User: What chemical problem does this site on a Pezizomycotina BolA domain-containing protein pose for a minibinder?

Target sequence: MDPRLPQTLSNLHINESTPATMASTSGELAETQRITPEVLKSKLIEKLEATHVEIDDKDGCGQMIEAIIVSPQFTKKTTLARHRLVNAALKEEIAAIHAWSPKCHTPEEWEKKKPQA

Starting binder: SEEEEEAGMSPEERILFRAARRLGRRFIRKYPKIWRMLKKTKSKLMKIIIIKRTLERDAERDPEIAEYMYDIIDYLVEKLQ

Folding the sequences together gives this model.
């Protein structure tokens, strides 16, 4: 005698045909544009010779991302010029991101901060 | 300080930078209520979201806005700091 009857047949049928799997459907608009930290890091290393990259996905859905990017290519550039380099390198990726907020440091600046916590 | 930033740019990047400034100033004039709200907004990420959503409406009818969107965002965020 089952104390908590397992009517799993009904639950399995409903769960498989509806919402959990269909969360991918609501993400279909961003299917190929779903941005992972790995994609962003790889492009920053390749295009900007980044020596350190931290990606913080603030909303867990890849739509609100803060980043720390360390690259020798930022040397003697203003914040706006550094952001232009980053945004040009990631043009297609950041189009799928609602809020993209990079912080750009040279390796020398990063060594002085040492606050990798 | 605009001249200092431009001094380190290629001619093509200067064109982009100047376009972002021109379009960013147009944004401020076109959306005074949004600009006032942005000045009161504490979160940089929320500023970026609000600006991007607003620009996306214009980008549907203005390819120049679409082309320079992130440059405009950078310009506007800098002005808010």
């Amino acid at each position: 005698m089952d104390p908590r009857l397992p009517q799993t047949l009904s639950n399995l049928h409903i769960n498989e045909s509806t919402p959990a799997t269909m969360a991918s459907t609501s993400g279909e608009l961003a299917e190929t544009q779903r941005i992972t930290p790995e994609v962003l890091k790889s492009k920053l290393i390749e295009k900007l010779e980044a020596t350190h990259v931290e990606i913080d996905d603030k909303d867990g859905c890849g739509q609100m991302i803060e980043a720390i990017i360390v690259s020798p290519q930022f040397t003697k550039k203003t914040t706006l010029a550094r952001h232009r380099l980053v945004n040009a390198a990631l043009k297609e990726e950041i189009a799928a991101i609602h809020a993209w907020s990079p912080k750009c440091h040279t390796p020398e600046e990063w060594e002085k901060k040492k606050p990798q916590a | 300080s605009e001249e200092e930033e431009e001094a380190g740019m290629s001619p093509e990047e200067r064109i982009l930078f100047r376009a972002a400034r021109r379009l960013g100033r147009r944004f401020i004039r076109k959306y005074p209520k949004i600009w006032r709200m942005l000045k009161k907004t504490k979160s940089k990420l929320m500023k970026i979201i609000i600006i991007k959503r607003t620009l996306e409406r214009d980008a549907e009818r203005d390819p120049e806005i679409a082309e320079y969107m992130y440059d405009i965002i950078d310009y506007l965020v800098e002005k808010l700091q």

Advisor: The site spans helices, strands and loops, mixing greasy side chains with charged groups and exposed backbone. A binder has to cover the former while compensating polar groups for any water it displaces. All structures and outcomes here are computed, not measured.

User: Round one changes the binder's aspartate 74 to asparagine. What happens?

Advisor: The swap is predicted to be damaging. Asp74, in binder helix 5, rests against target His83, while asparagine hydrogen-bonds to it. That new bond leaves the decline unexplained, and the starting design remains the baseline.

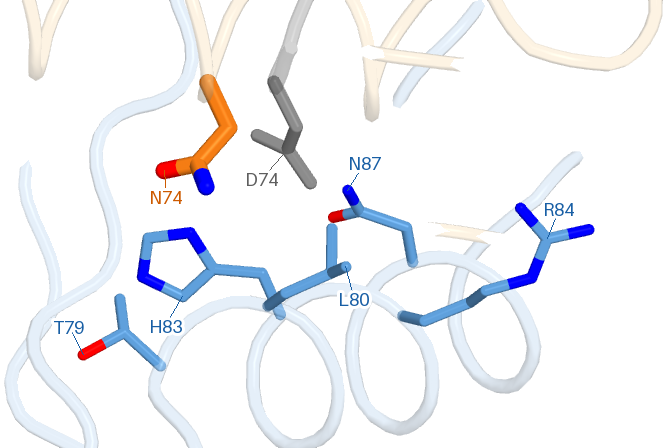
Aspartate 74 (gray) to asparagine (orange), with target residues including His83 and Arg84 in blue. Throughout, dashed lines are the polar contacts of just the one model drawn; a bond that most other predictions lack is treated as absent in the text.

User: What about isoleucine 49 to glutamate, lysine 52 to phenylalanine and tyrosine 70 to glutamate?

Advisor: Together they are computed to be strongly unfavorable, with no reliable placement of the binder. In the baseline, Ile49 in helix 4 meets target Met64, His98 and Ala99. Lys52 hydrogen-bonds to the target backbone at Ile94, Ala95 and Ile97, and Tyr70 does so at Ile94. Phenylalanine's ring cannot donate such bonds, a plausible cost, though no swap is isolated.

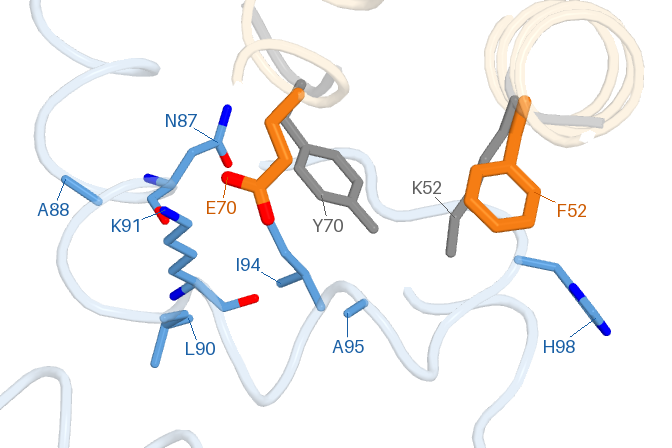
Lysine 52 to phenylalanine and tyrosine 70 to glutamate, overlaid on the earlier pose near target Ile94 and Ala95.

User: And isoleucine 48 to threonine?

Advisor: This is predicted to be damaging. Ile48 in helix 4 lies against target strand residues Ala99 and Ser101, whereas threonine only grazes target Trp100. The smaller, more polar side chain probably covers the strand less well.

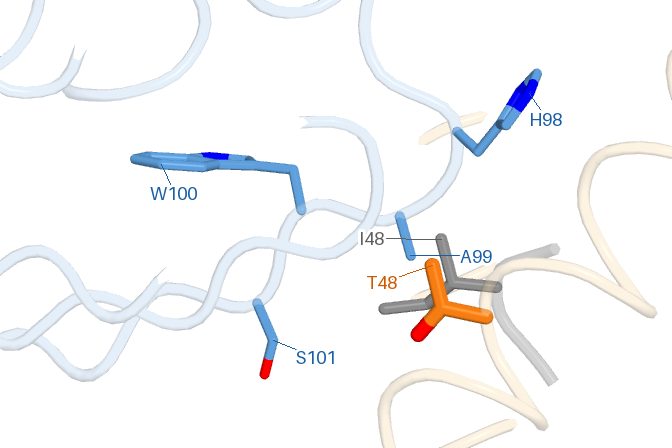
Isoleucine 48 to threonine beside target Ala99, Trp100 and Ser101.

User: How do glutamate 13 to aspartate, phenylalanine 17 to lysine and tyrosine 70 to phenylalanine fare?

Advisor: The set is computed to be unfavorable. In binder helix 2, position 13 goes from no steady contact to brushing target Ala81, and position 17 loses most of its contact with target Leu80. Phe70 still meets target Ile94 but lacks the hydroxyl that bonds to its backbone. Any of these could contribute.

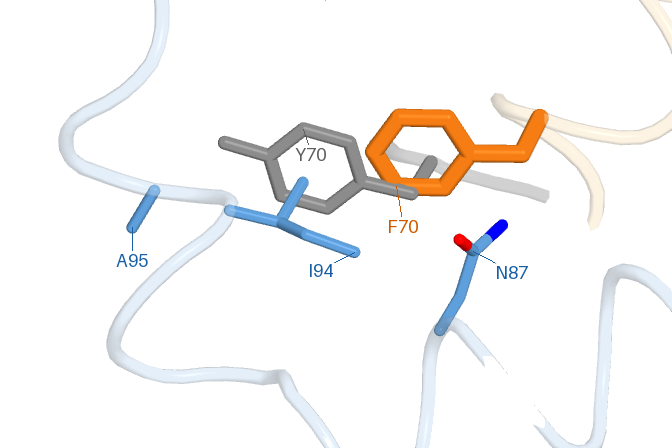
Tyrosine 70 to phenylalanine near target Asn87, Ile94 and Ala95.

User: What does glutamate 13 to proline do?

Advisor: Proline is predicted to be damaging. Neither residue holds a steady target contact, so the cost may come from proline disturbing helix 2.

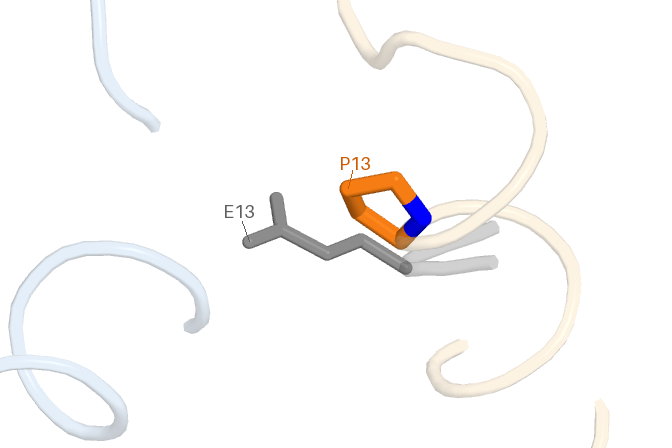
Glutamate 13 to proline, with the old binder overlaid on the new pose and no target residue nearby.

User: And phenylalanine 17 to tyrosine?

Advisor: This swap is predicted to be advantageous and enters the baseline. Phenylalanine sits against target Leu80, which tyrosine only skims, so this contact does not explain the gain.

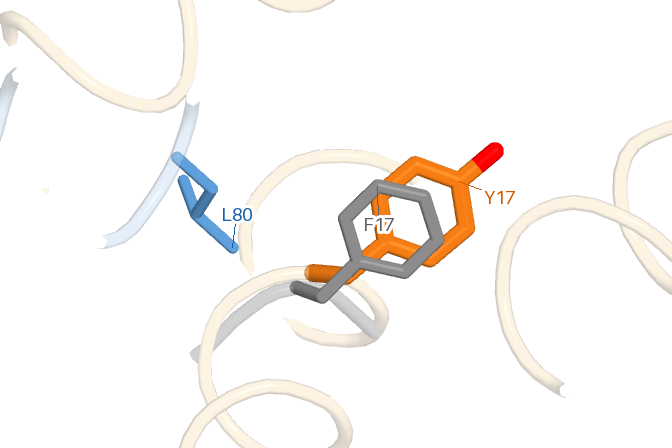
Phenylalanine 17 to tyrosine near target Leu80, with the old binder overlaid on the new pose.

User: What comes of leucine 16 to tyrosine, leucine 45 to lysine and aspartate 74 to serine?

Advisor: The round is computed to be strongly unfavorable, leaving the binder's position uncertain. In the baseline, Leu16 contacts target Leu80 and Arg84, Asp74 now hydrogen-bonds to target His83, and Leu45 nestles among target Lys58, Met64, Glu66 and Ala99. Partly burying a lysine there could be costly, but the other swaps may share the blame.

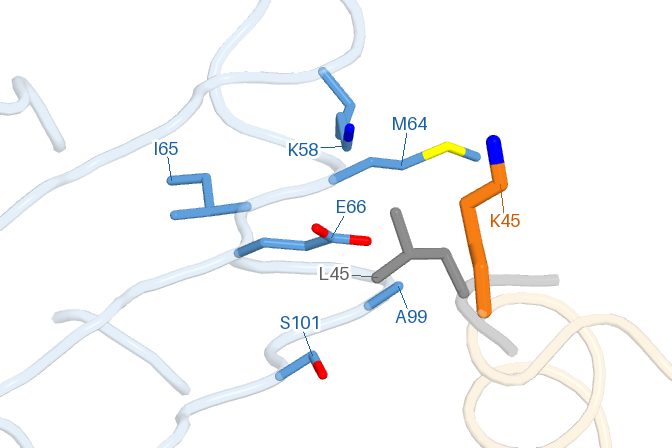
Leucine 45 to lysine among target Lys58, Met64, Glu66 and Ala99.

User: How about leucine 16 to methionine, glutamate 67 to alanine and tyrosine 70 to glutamate?

Advisor: These are predicted to be damaging together. Met16 keeps target Arg84 but loses Leu80, Ala67 gives up a salt bridge to that arginine, and Glu70 scarcely reaches target Asn87 and Ile94, which tyrosine covers. Hydrogen bonds shift elsewhere too, with binder Lys52 losing its bond to target Ile94, so no single cause stands out.

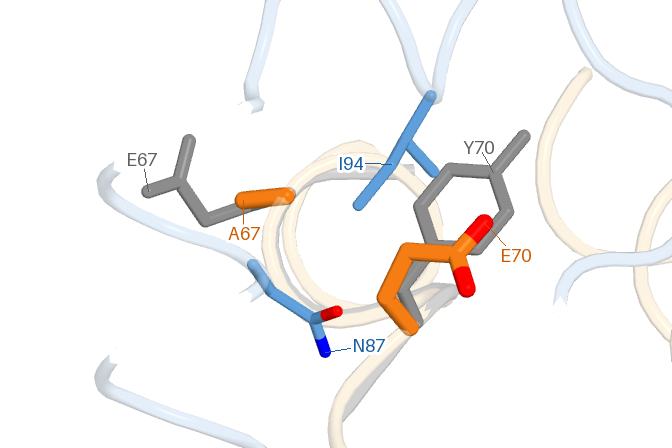
Tyrosine 70 to glutamate and glutamate 67 to alanine near target Asn87 and Ile94, with the old binder overlaid on the new pose.

User: And aspartate 71 to tyrosine?

Advisor: On this baseline it is computed to be unfavorable. The helix 5 position trades a salt bridge with target Arg84 for packing against Leu80 and Arg84. Binder Glu67 also loses its bridge, and Lys52 its bonds to target Ile94 and Ala95. Those losses may outweigh the new packing.

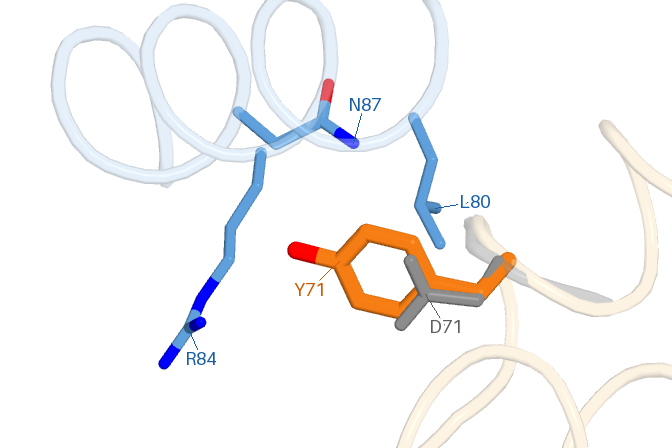
Aspartate 71 to tyrosine near target Leu80, Arg84 and Asn87.

User: What about aspartate 74 to glutamine?

Advisor: Glutamine is predicted to be damaging. It keeps the packing and hydrogen bond with target His83 and also reaches Leu80, so the contacts offer no clear reason.

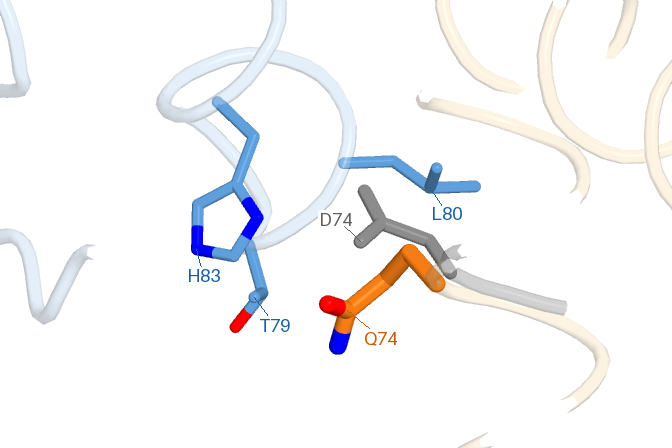
Aspartate 74 to glutamine beside target Thr79, Leu80 and His83.

User: How do methionine 9 to valine, isoleucine 48 to leucine and tyrosine 70 to leucine fare?

Advisor: They are predicted to be severely damaging, and no dependable complex emerges. Binder Met9, in a loop, has no steady contact to lose, but Ile48 meets target Ala99 and Ser101, and Tyr70 meets target Asn87 and Ile94. All the replacements are hydrophobic, suggesting that shape or the lost hydroxyl matters.

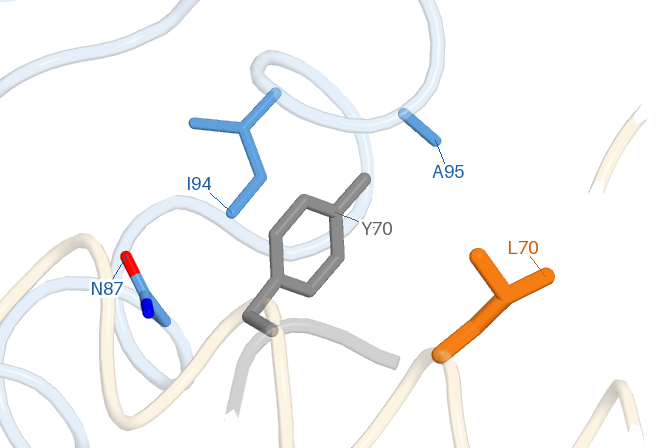
Tyrosine 70 to leucine, overlaid on the earlier pose near target Asn87, Ile94 and Ala95.

User: And isoleucine 49 to alanine?

Advisor: This is computed to be strongly favorable, and Ala49 joins Tyr17 in the baseline. Alanine keeps contact with target Met64 and His98 while releasing Ala99. Less bulk may let helix 4 settle better against the strands, and alanine also suits helices.

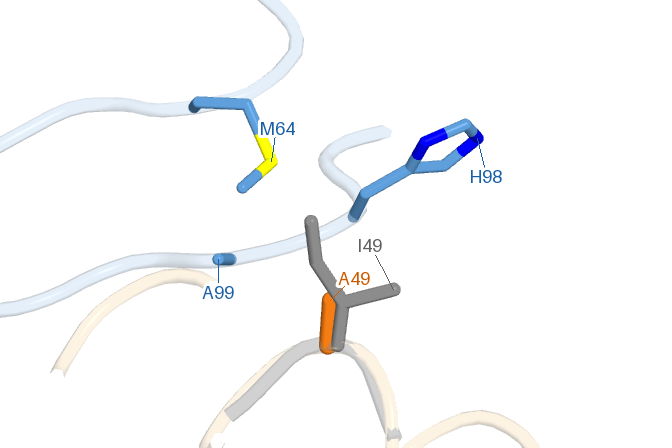
Isoleucine 49 to alanine near target Met64, His98 and Ala99, with the old binder overlaid on the new pose.

User: What does glutamate 13 to tyrosine do?

Advisor: It is predicted to be severely damaging. In this baseline Glu13 hydrogen-bonds to target Thr78 and lies against Thr78 and Ala81. Tyrosine retains only target Ala81, perhaps because its ring cannot reproduce the carboxylate's bonding geometry.

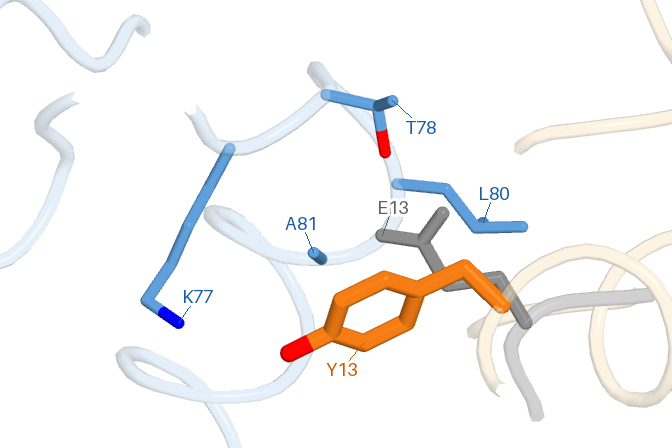
Glutamate 13 to tyrosine near target Thr78 and Ala81.

User: And glutamate 60 to isoleucine?

Advisor: The swap is predicted to be tolerated, with no real change, and is not kept. Neither side chain at this helix 4 position steadily touches the target.

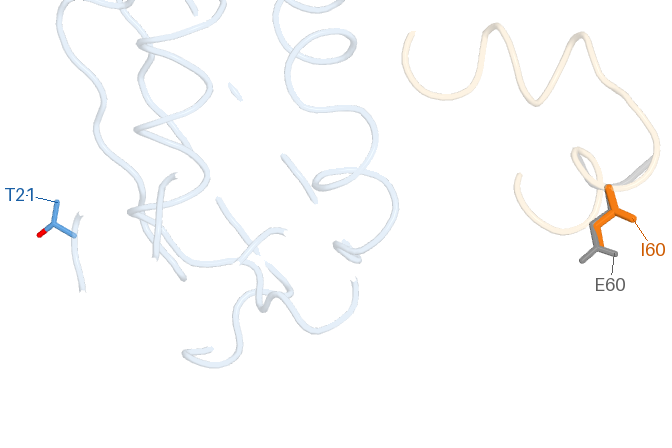
Glutamate 60 to isoleucine, shown with target Thr21.

User: What happens with aspartate 71 to tyrosine on the present baseline?

Advisor: Here it is predicted to be tolerated, leaving the baseline unchanged. The salt bridges from binder positions 71 and 67 again disappear as the ring meets target Leu80 and Arg84. This time, however, Tyr71 hydrogen-bonds to target Asn87, binder Glu12 pairs with target Arg84, and Lys52 keeps its bonds, which may explain the milder result.

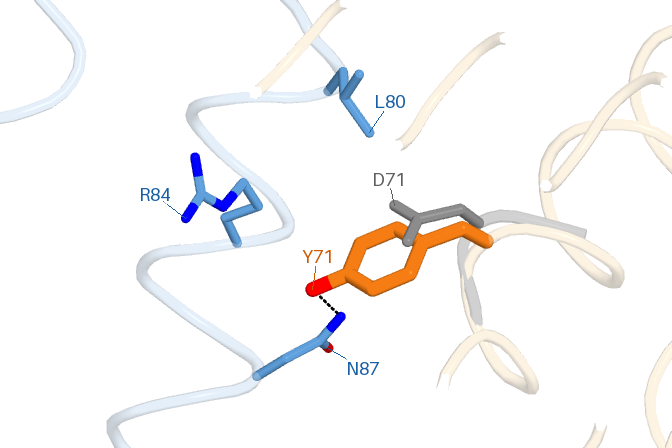
Aspartate 71 to tyrosine beside target Leu80, Arg84 and Asn87.

User: And aspartate 74 to leucine?

Advisor: Leucine is computed to be about neutral and is not adopted. It gives up the hydrogen bond to target His83 but rests against Thr79, Leu80 and His83, while binder Glu67 loses its salt bridge. Nonpolar contact may roughly repay the polar losses.

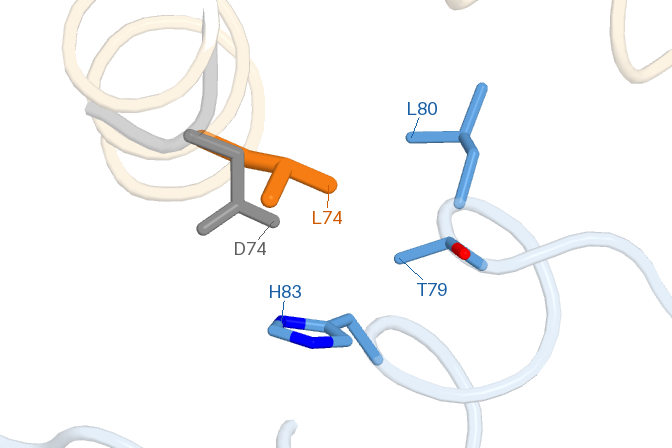
Aspartate 74 to leucine beside target Thr79, Leu80 and His83.

User: What about combining threonine 41 to isoleucine, aspartate 71 to tyrosine and aspartate 74 to leucine?

Advisor: The combination is predicted to be advantageous, and all three are kept. Tyr71 exchanges its salt bridge for packing against target Leu80 and Arg84 and a bond to Asn87. Leu74 touches target His83 without aspartate's hydrogen bond, and loop position 41 still has no steady contact. Binder Tyr70 newly bonds to target His83 and lies against it and Trp100, though binder Ala49 loses target His98 and Glu67 its bridge. Helix 5 may fit better overall, but no swap earns the credit alone.

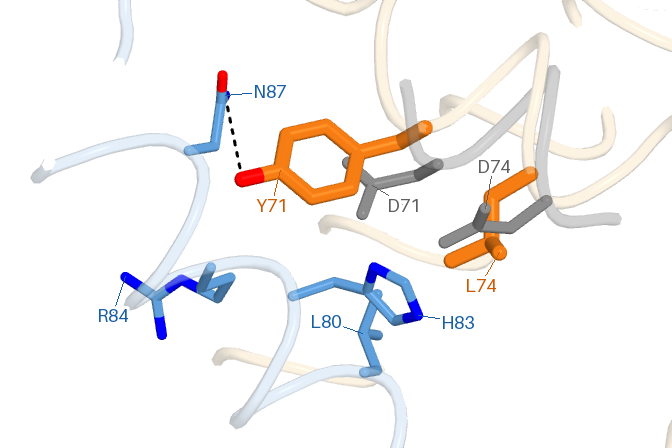
Aspartate 71 to tyrosine and aspartate 74 to leucine near target Leu80, His83, Arg84 and Asn87.

User: Which design is best overall?

Advisor: The one carrying Tyr17, Ile41, Ala49, Tyr71 and Leu74 is computed to be far more favorable than the start, with a confidently predicted interface.

Its sequence: SEEEEEAGMSPEERILYRAARRLGRRFIRKYPKIWRMLKKIKSKLMKIAIIKRTLERDAERDPEIAEYMYYIILYLVEKLQ

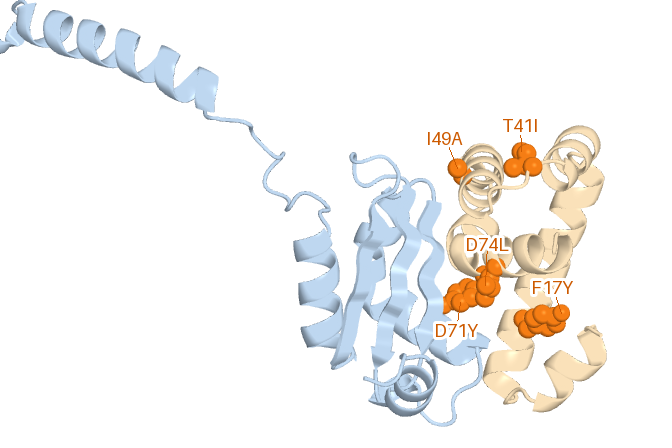
The final complex, with the target pale blue, the binder pale orange and changed side chains as orange spheres.

User: So what does this target want from a binder?

Advisor: Against the target's strands, the predictions favor hydrophobic Leu45 and Ile48 beside a small Ala49, with Lys52 donating hydrogen bonds to nearby target backbone. Around target Leu80, His83, Arg84 and Asn87, they favor leucines at binder positions 16 and 74 and tyrosines at 70 and 71 that both pack and hydrogen-bond. Binder Glu13 supplies a polar partner for target Thr78. Support for positions 16, 45, 52 and 70 comes only from contacts and grouped swaps, and Tyr71 and Leu74 help only in combination, alongside Ile41.

The predictions argue against proline or tyrosine at binder position 13, threonine at 48, amides at 74, and sets of swaps that put charge on the hydrophobic face of helix 4 or remove Lys52 or Tyr70.